# A minibinder against Csm2, one mutation at a time

The target was the CRISPR system Cms protein Csm2 from Pseudomonadota.

Target sequence: MPINLAAIPPDAELFNTEAENVATRLDQAARHLNKPTQIRRFYDELVGWQERINGDDEKFRQYEAFIRMLNAKVAYAKGRQLVDEQFVSWFRDCLKTTTNAKALDHFRLHFEAVLGFLKALRA

Starting binder sequence: PPPENRAAIRRVRFRIRQLRRRLRALVAEFDALDDEDVATTSGERKAELQRQMDAVEAAEEVVYDQIDALTAELRRLLQ

Predicted starting complex, target first:
Amino acid sequence: MPINLAAIPPDAELFNTEAENVATRLDQAARHLNKPTQIRRFYDELVGWQERINGDDEKFRQYEAFIRMLNAKVAYAKGRQLVDEQFVSWFRDCLKTTTNAKALDHFRLHFEAVLGFLKALRA
Amino acid sequence: PPPENRAAIRRVRFRIRQLRRRLRALVAEFDALDDEDVATTSGERKAELQRQMDAVEAAEEVVYDQIDALTAELRRLLQ
């Protein structure tokens, strides 16, 4: 399902129902895949970029290529059977709409919600 | 933030930093075990590496839970 992280104002369900739907899809994988500890590593990297950019679109343009390189790290994790194709596709789709600093802020919040729901599902 | 919370804020931030250092060490340990698993062809050794990786991930989960609890406390203290 396409997610529009750049929308202003953001859809409130991006941080609720849509995030829960993503977490539900991720939880359908075998128990050893998409573990919150493995997924959270990508969230932490994203937070690092979001904090460095801090809403500054010039900084977003400066660092955009490195943020997009996270797709390669996700692909590697899939090759190591740590995450599944649902995670790869979701992460790639989110980055496609991460087109400015505000969209990056929304991605951070959406991802945080997804992690919260996934952890609850796998508790 | 309320001035009566300043000491508590400092303590919580310090504890979060300590936990993040431990987390980085655990992540590095997991990655080292995963690197060895890539290089290993012995099924017996791979099974042992998987058990060690599971244990490291369990430790990571505990640290993440502690960070999350402290982060929630920090947000409350900053209100």

All structures and binding effects described here were computed rather than measured.

## Contacts around target R80 and D44

Once D34->T was in the binder, predicted affinity was about unchanged. D34, on helix 1, had formed a salt bridge with target R80, whereas threonine only rested against it. Binder D35 picked up a bridge to the same arginine, which may have compensated. The starting design remained the parent sequence.

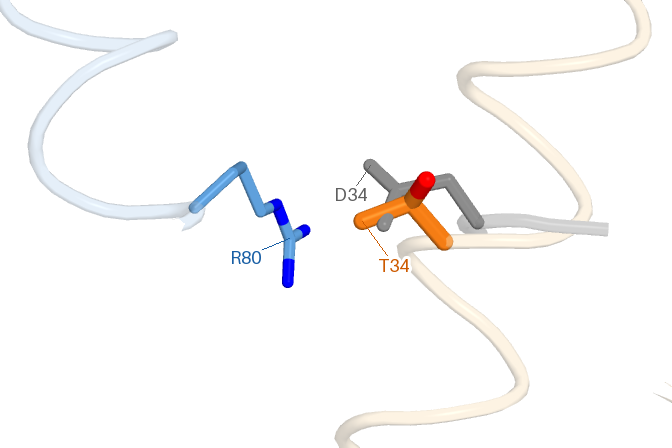
D34->T beside target R80, with the old side chain gray, the new one orange and target residues blue. Throughout, dashed lines are the polar contacts of just the one model drawn; only those that persist from model to model count as bonds in the text.

Step 2, Y64->F on helix 2, gave roughly equal predicted affinity and was not kept. Losing the hydroxyl removed a hydrogen bond to target D44, but the ring still lay against target T37 and R40. The ring thus seemed to matter more than the hydroxyl, although a new salt bridge from binder R20 to target E51 could have masked a loss.

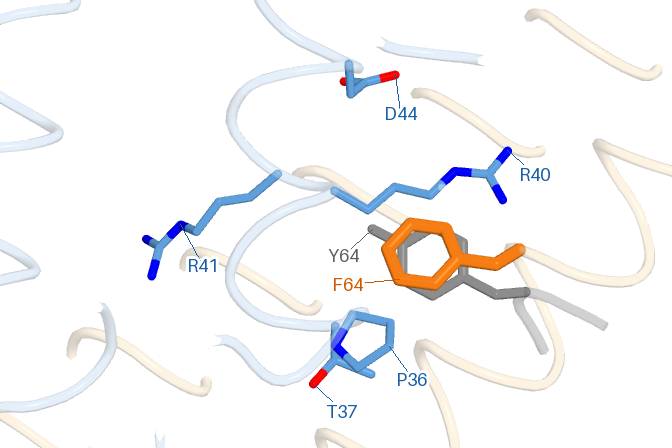
Y64->F with target T37, R40 and D44.

Next to the parent sequence, the V38->A variant of step 3 was predicted to bind better. This helix 1 valine had pressed against target R80, while alanine only grazed it. No new contact explained the gain, but a smaller side chain may have left the arginine more room among the binder's aspartates. The variant became the parent sequence.

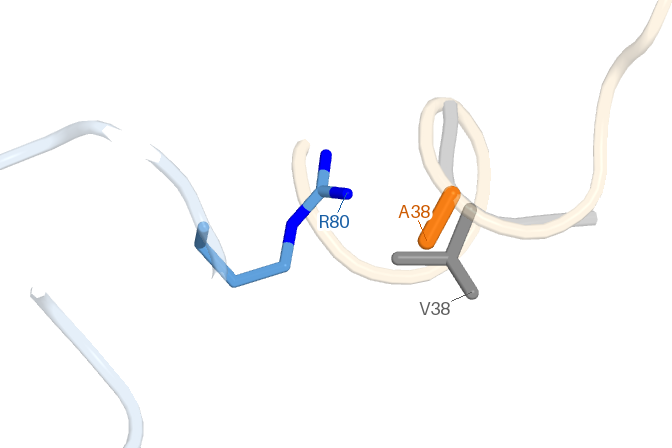
V38->A beside target R80.

With L23->H in place in step 4, modelled affinity stayed about level. Leucine, on helix 1, had scarcely reached target D44. Histidine hydrogen-bonded to it, and binder V27 settled against target R41, but the added contacts brought no evident benefit and the mutation was dropped.

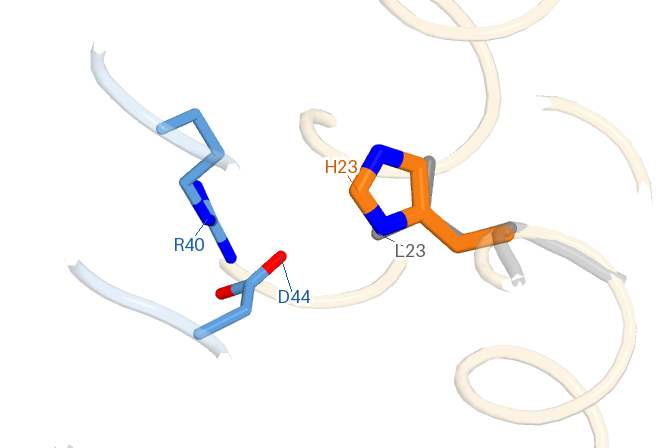
L23->H with target R40 and D44.

Step 5, L23->K, also came out near parity in predicted affinity, so leucine stayed. Lysine turned the faint contact with target D44 into a salt bridge. Charged groups must shed water to pair, and that cost may have cancelled the attraction.

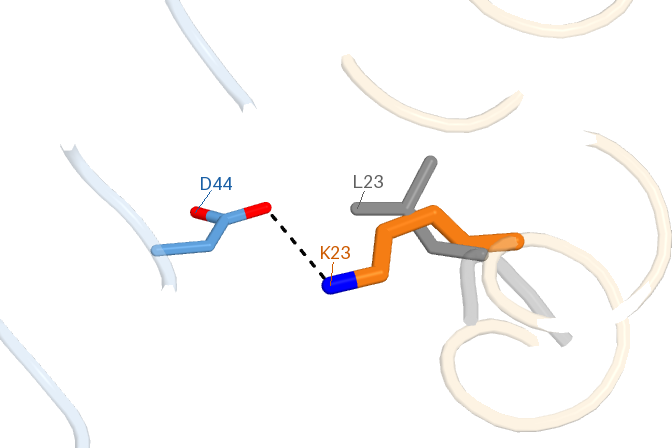
L23->K beside target D44.

## Along helix 1

Compared with the parent sequence, the F30->Y variant of step 6 was predicted to bind worse and was set aside. Tyrosine lay against target Q38 and L82 as phenylalanine had, so the contacts did not explain the loss. Possibly the polar hydroxyl was poorly accommodated at this partly nonpolar site.

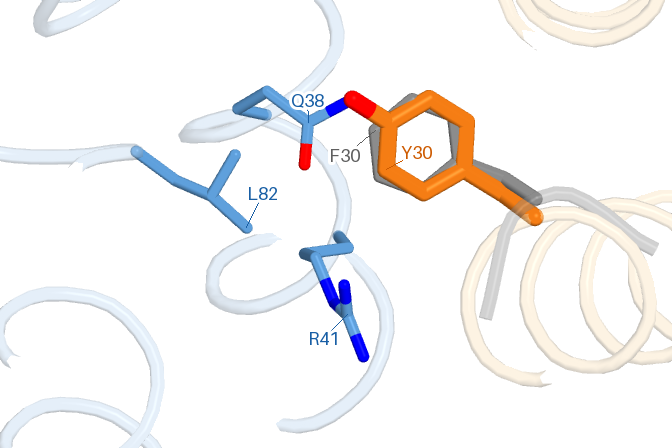
F30->Y with target Q38, R41 and L82.

Once F30->L was introduced in step 7, expected affinity fell sharply, and F30 was retained. The variant could not be placed reliably on the target, so its contacts were unknown. Leucine is hydrophobic too, which suggested that the contact with target Q38 and L82 needed the size or flatness of a ring.

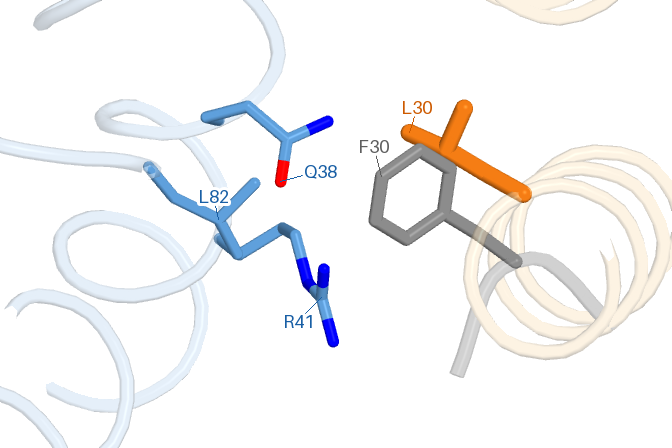
F30->L with target Q38, R41 and L82.

Step 8, A38->W, brought a predicted loss of affinity, and alanine stayed. Where alanine had hardly met target R80, tryptophan leaned on both R80 and Q81. The arginine gained a salt bridge to binder D35 but lost one to binder D37. Together with step 3, this suggested that bulk here disturbed the charged network.

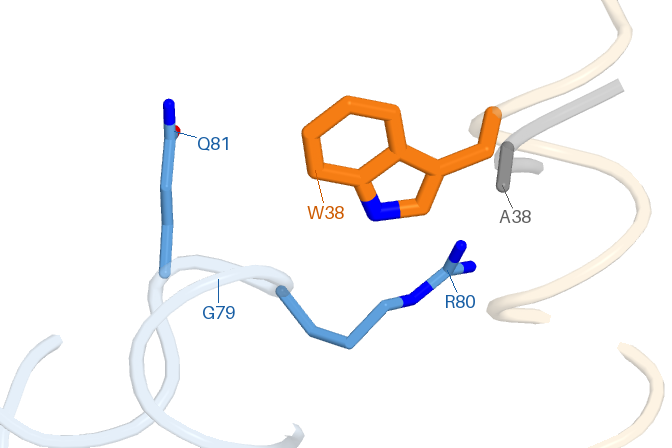
A38->W with target G79, R80 and Q81.

Beside the parent sequence, the I9->M variant of step 9 bound about equally well in the prediction and was not adopted. Neither side chain, early in helix 1, made a lasting contact with the target, which probably explained the indifference.

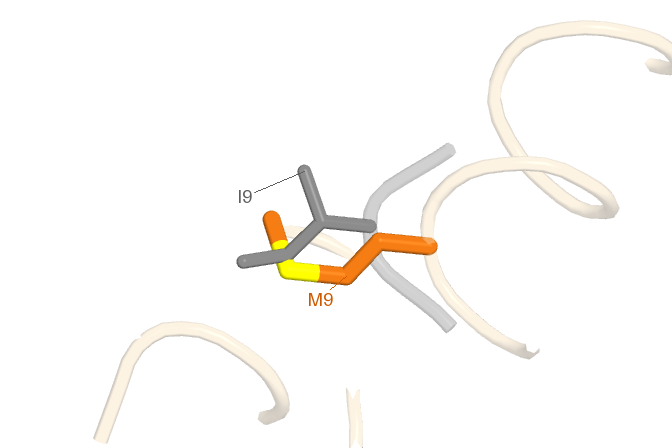
I9->M, with no target residue close enough to be drawn.

With D34->N in the sequence in step 10, computed affinity hardly moved, so aspartate remained. Asparagine kept the backbone hydrogen bond to target R80 and replaced the salt bridge with further hydrogen bonds, while binder D37 lost its own bridge to R80. As in step 1, the charge at binder position 34 appeared dispensable.

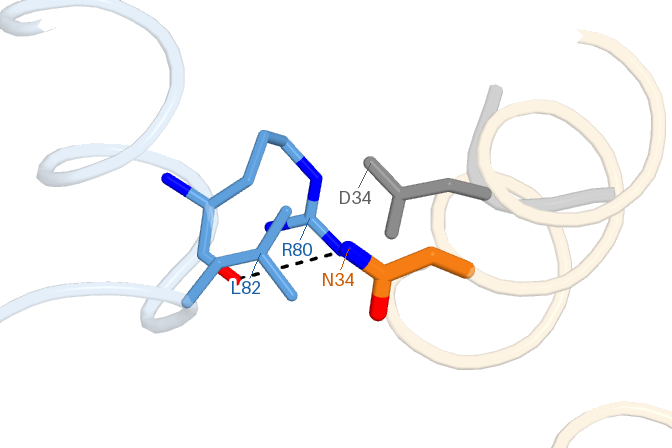
D34->N with target R80 and L82.

## Along helix 2

Step 11, E57->Y, produced a large predicted loss and was discarded. Glutamate had formed a salt bridge with target K35 and hydrogen bonds with target T37 and Q38. Tyrosine merely rested on K35 and T37, and farther along the helix binder R75 lost its bridge to target E112. A bulky ring may have fitted this polar patch poorly.

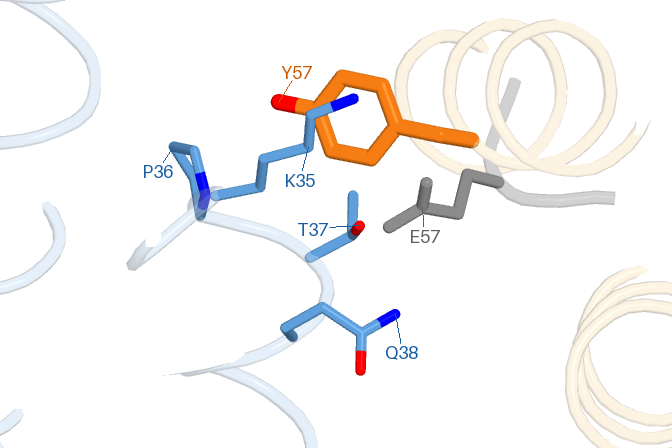
E57->Y with target K35, T37 and Q38.

Relative to the parent sequence, the E57->K variant of step 12 was predicted to bind far worse and was also discarded. No dependable bound arrangement emerged. Repulsion was a plausible cause, since a long, positive side chain had replaced the partner of target K35.

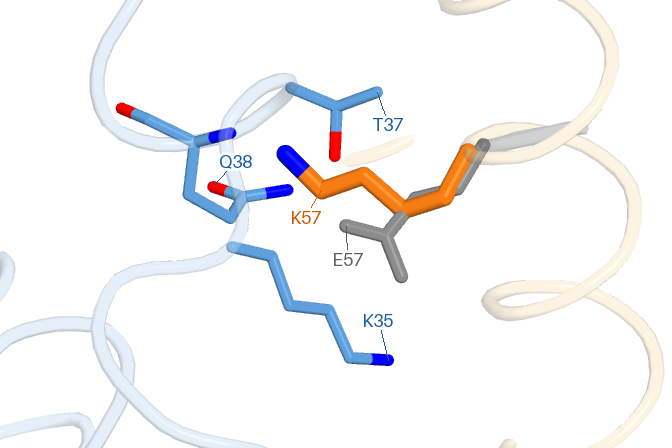
E57->K, laid onto the parent sequence's pose, with target K35, T37 and Q38.

Once E57->S was made in step 13, predicted affinity was about the same, and the parent sequence stood. Serine only brushed target K35 and T37, giving up glutamate's salt bridge and hydrogen bonds. The two preceding losses therefore probably reflected the bulk or charge introduced more than the bonds removed.

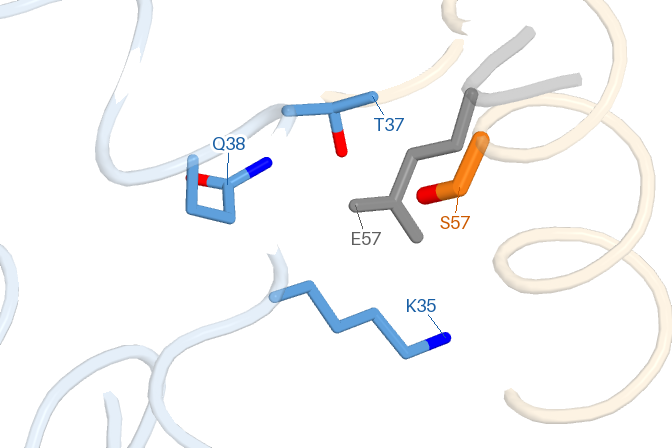
E57->S with target K35, T37 and Q38.

Step 14, R75->N, yielded near parity in modelled affinity and was not carried forward. Arginine had paired with target E112, whereas asparagine found no stable partner. That bridge had also vanished without evident cost in step 13, so it probably contributed little.

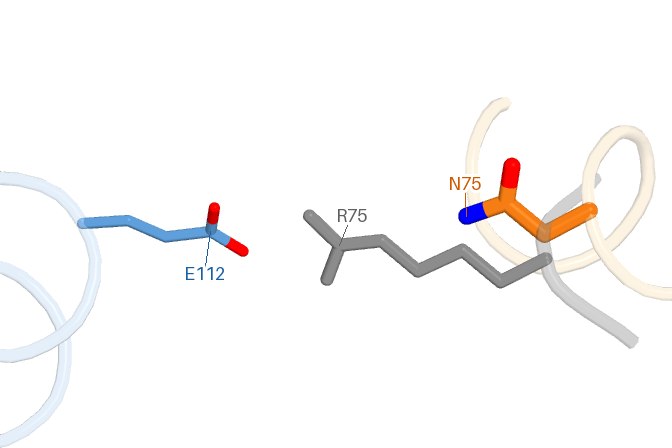
R75->N beside target E112.

Next to the parent sequence, the Y64->R variant of step 15 was expected to bind far worse, and tyrosine stayed. Arginine still touched target R40, but lost the ring's contact with target T37 and the hydrogen bond to target D44. It also put a positive charge beside R40. Because phenylalanine had been tolerated, repulsion and loss of the ring were the likely causes, and a new bridge from binder E61 to target K119 did not make up for them.

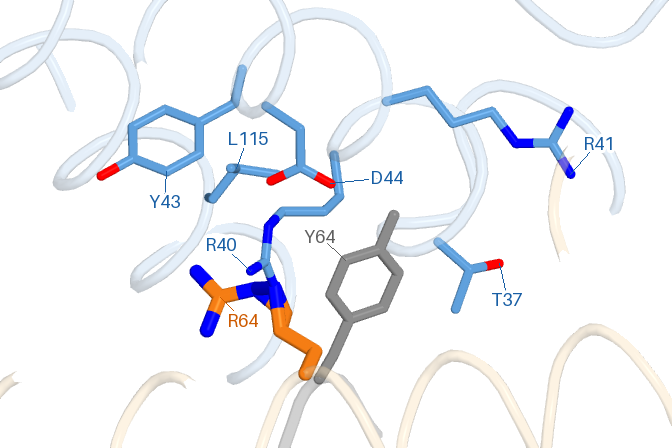
Y64->R with target T37, R40, D44 and their neighbours.

## Helix 1 opposite target Q38, D44 and L82

With F30->Q in the binder in step 16, predicted affinity dropped steeply, and the mutation was rejected. As with leucine, the bound position was too uncertain to interpret. A flexible, polar amide was presumably a poor substitute for the ring against target Q38 and L82.

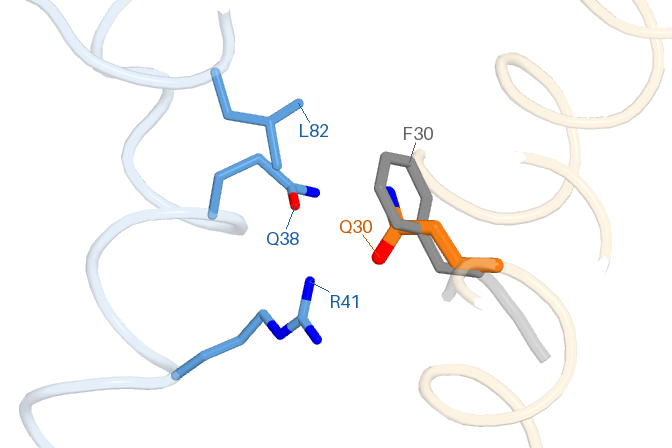
F30->Q with target Q38, R41 and L82.

Step 17, L23->A, gave a predicted gain in affinity and joined V38->A in the parent sequence. Alanine gave up leucine's marginal contact with target D44, while binder V27 came to rest on target R41. That V27 contact had appeared without a gain in steps 4, 6 and 13, so it was not a sufficient explanation. Since histidine and lysine had not helped either, a short side chain may simply have let the helix sit more comfortably.

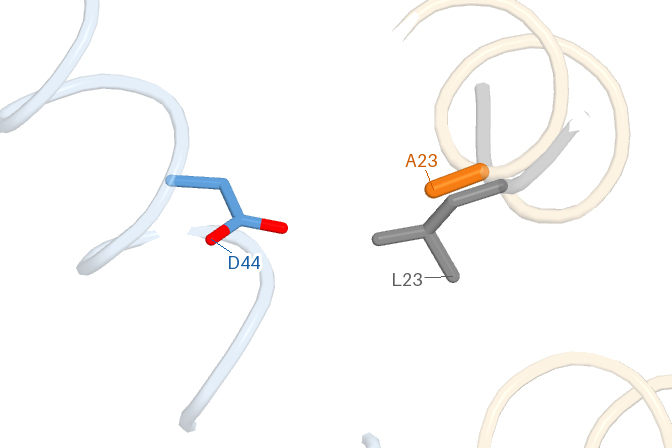
L23->A beside target D44.

Against this new parent sequence, the F30->Y variant of step 18 was predicted to bind far worse and was not kept. Tyrosine held the contact with target Q38 but lost the one with target L82. That loss may explain why the penalty was heavier than in step 6, where the same mutation had preserved both.

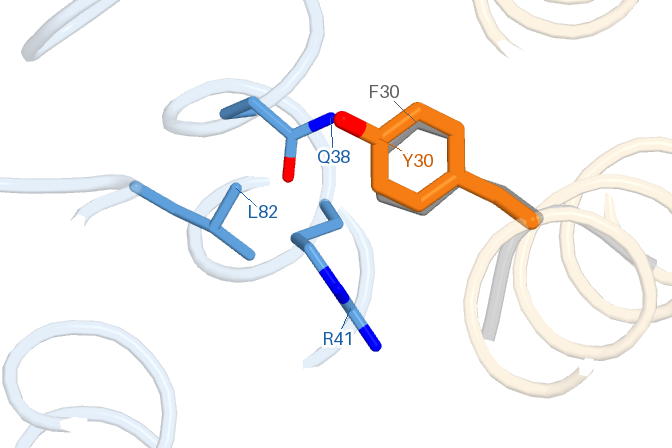
F30->Y with target Q38, R41 and L82.

## The whole interface

The best design of the series carried L23->A and V38->A, and was predicted to bind far better than the start, with a confidently modelled interface.

Final binder sequence: PPPENRAAIRRVRFRIRQLRRRARALVAEFDALDDEDAATTSGERKAELQRQMDAVEAAEEVVYDQIDALTAELRRLLQ

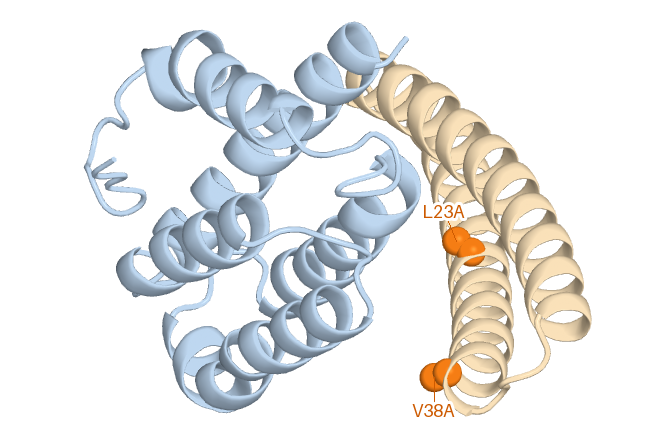
The final complex, with the target pale blue, the binder pale orange and the side chains changed by L23->A and V38->A as orange spheres.

The predictions favored two aromatic anchors on the binder. Position 30 needed phenylalanine against target Q38 and L82, with tyrosine, leucine and glutamine all faring worse. Position 64 accepted tyrosine or phenylalanine against target R40.

Around these anchors, acidic binder residues met basic target residues: D31 paired with R41, D34 and D37 with R80, E57 with K35, D65 with K119, and D68 with R40. Not every pair was tested, and some appeared dispensable, since binder position 34 tolerated threonine or asparagine and position 57 tolerated serine.

At binder positions 23 and 38, the predictions preferred alanine to larger residues that touched the target more. They argued against replacing F30, adding a bulky ring at binder position 38 or 57, and placing a positive charge at binder position 57 or 64, opposite target K35 and R40.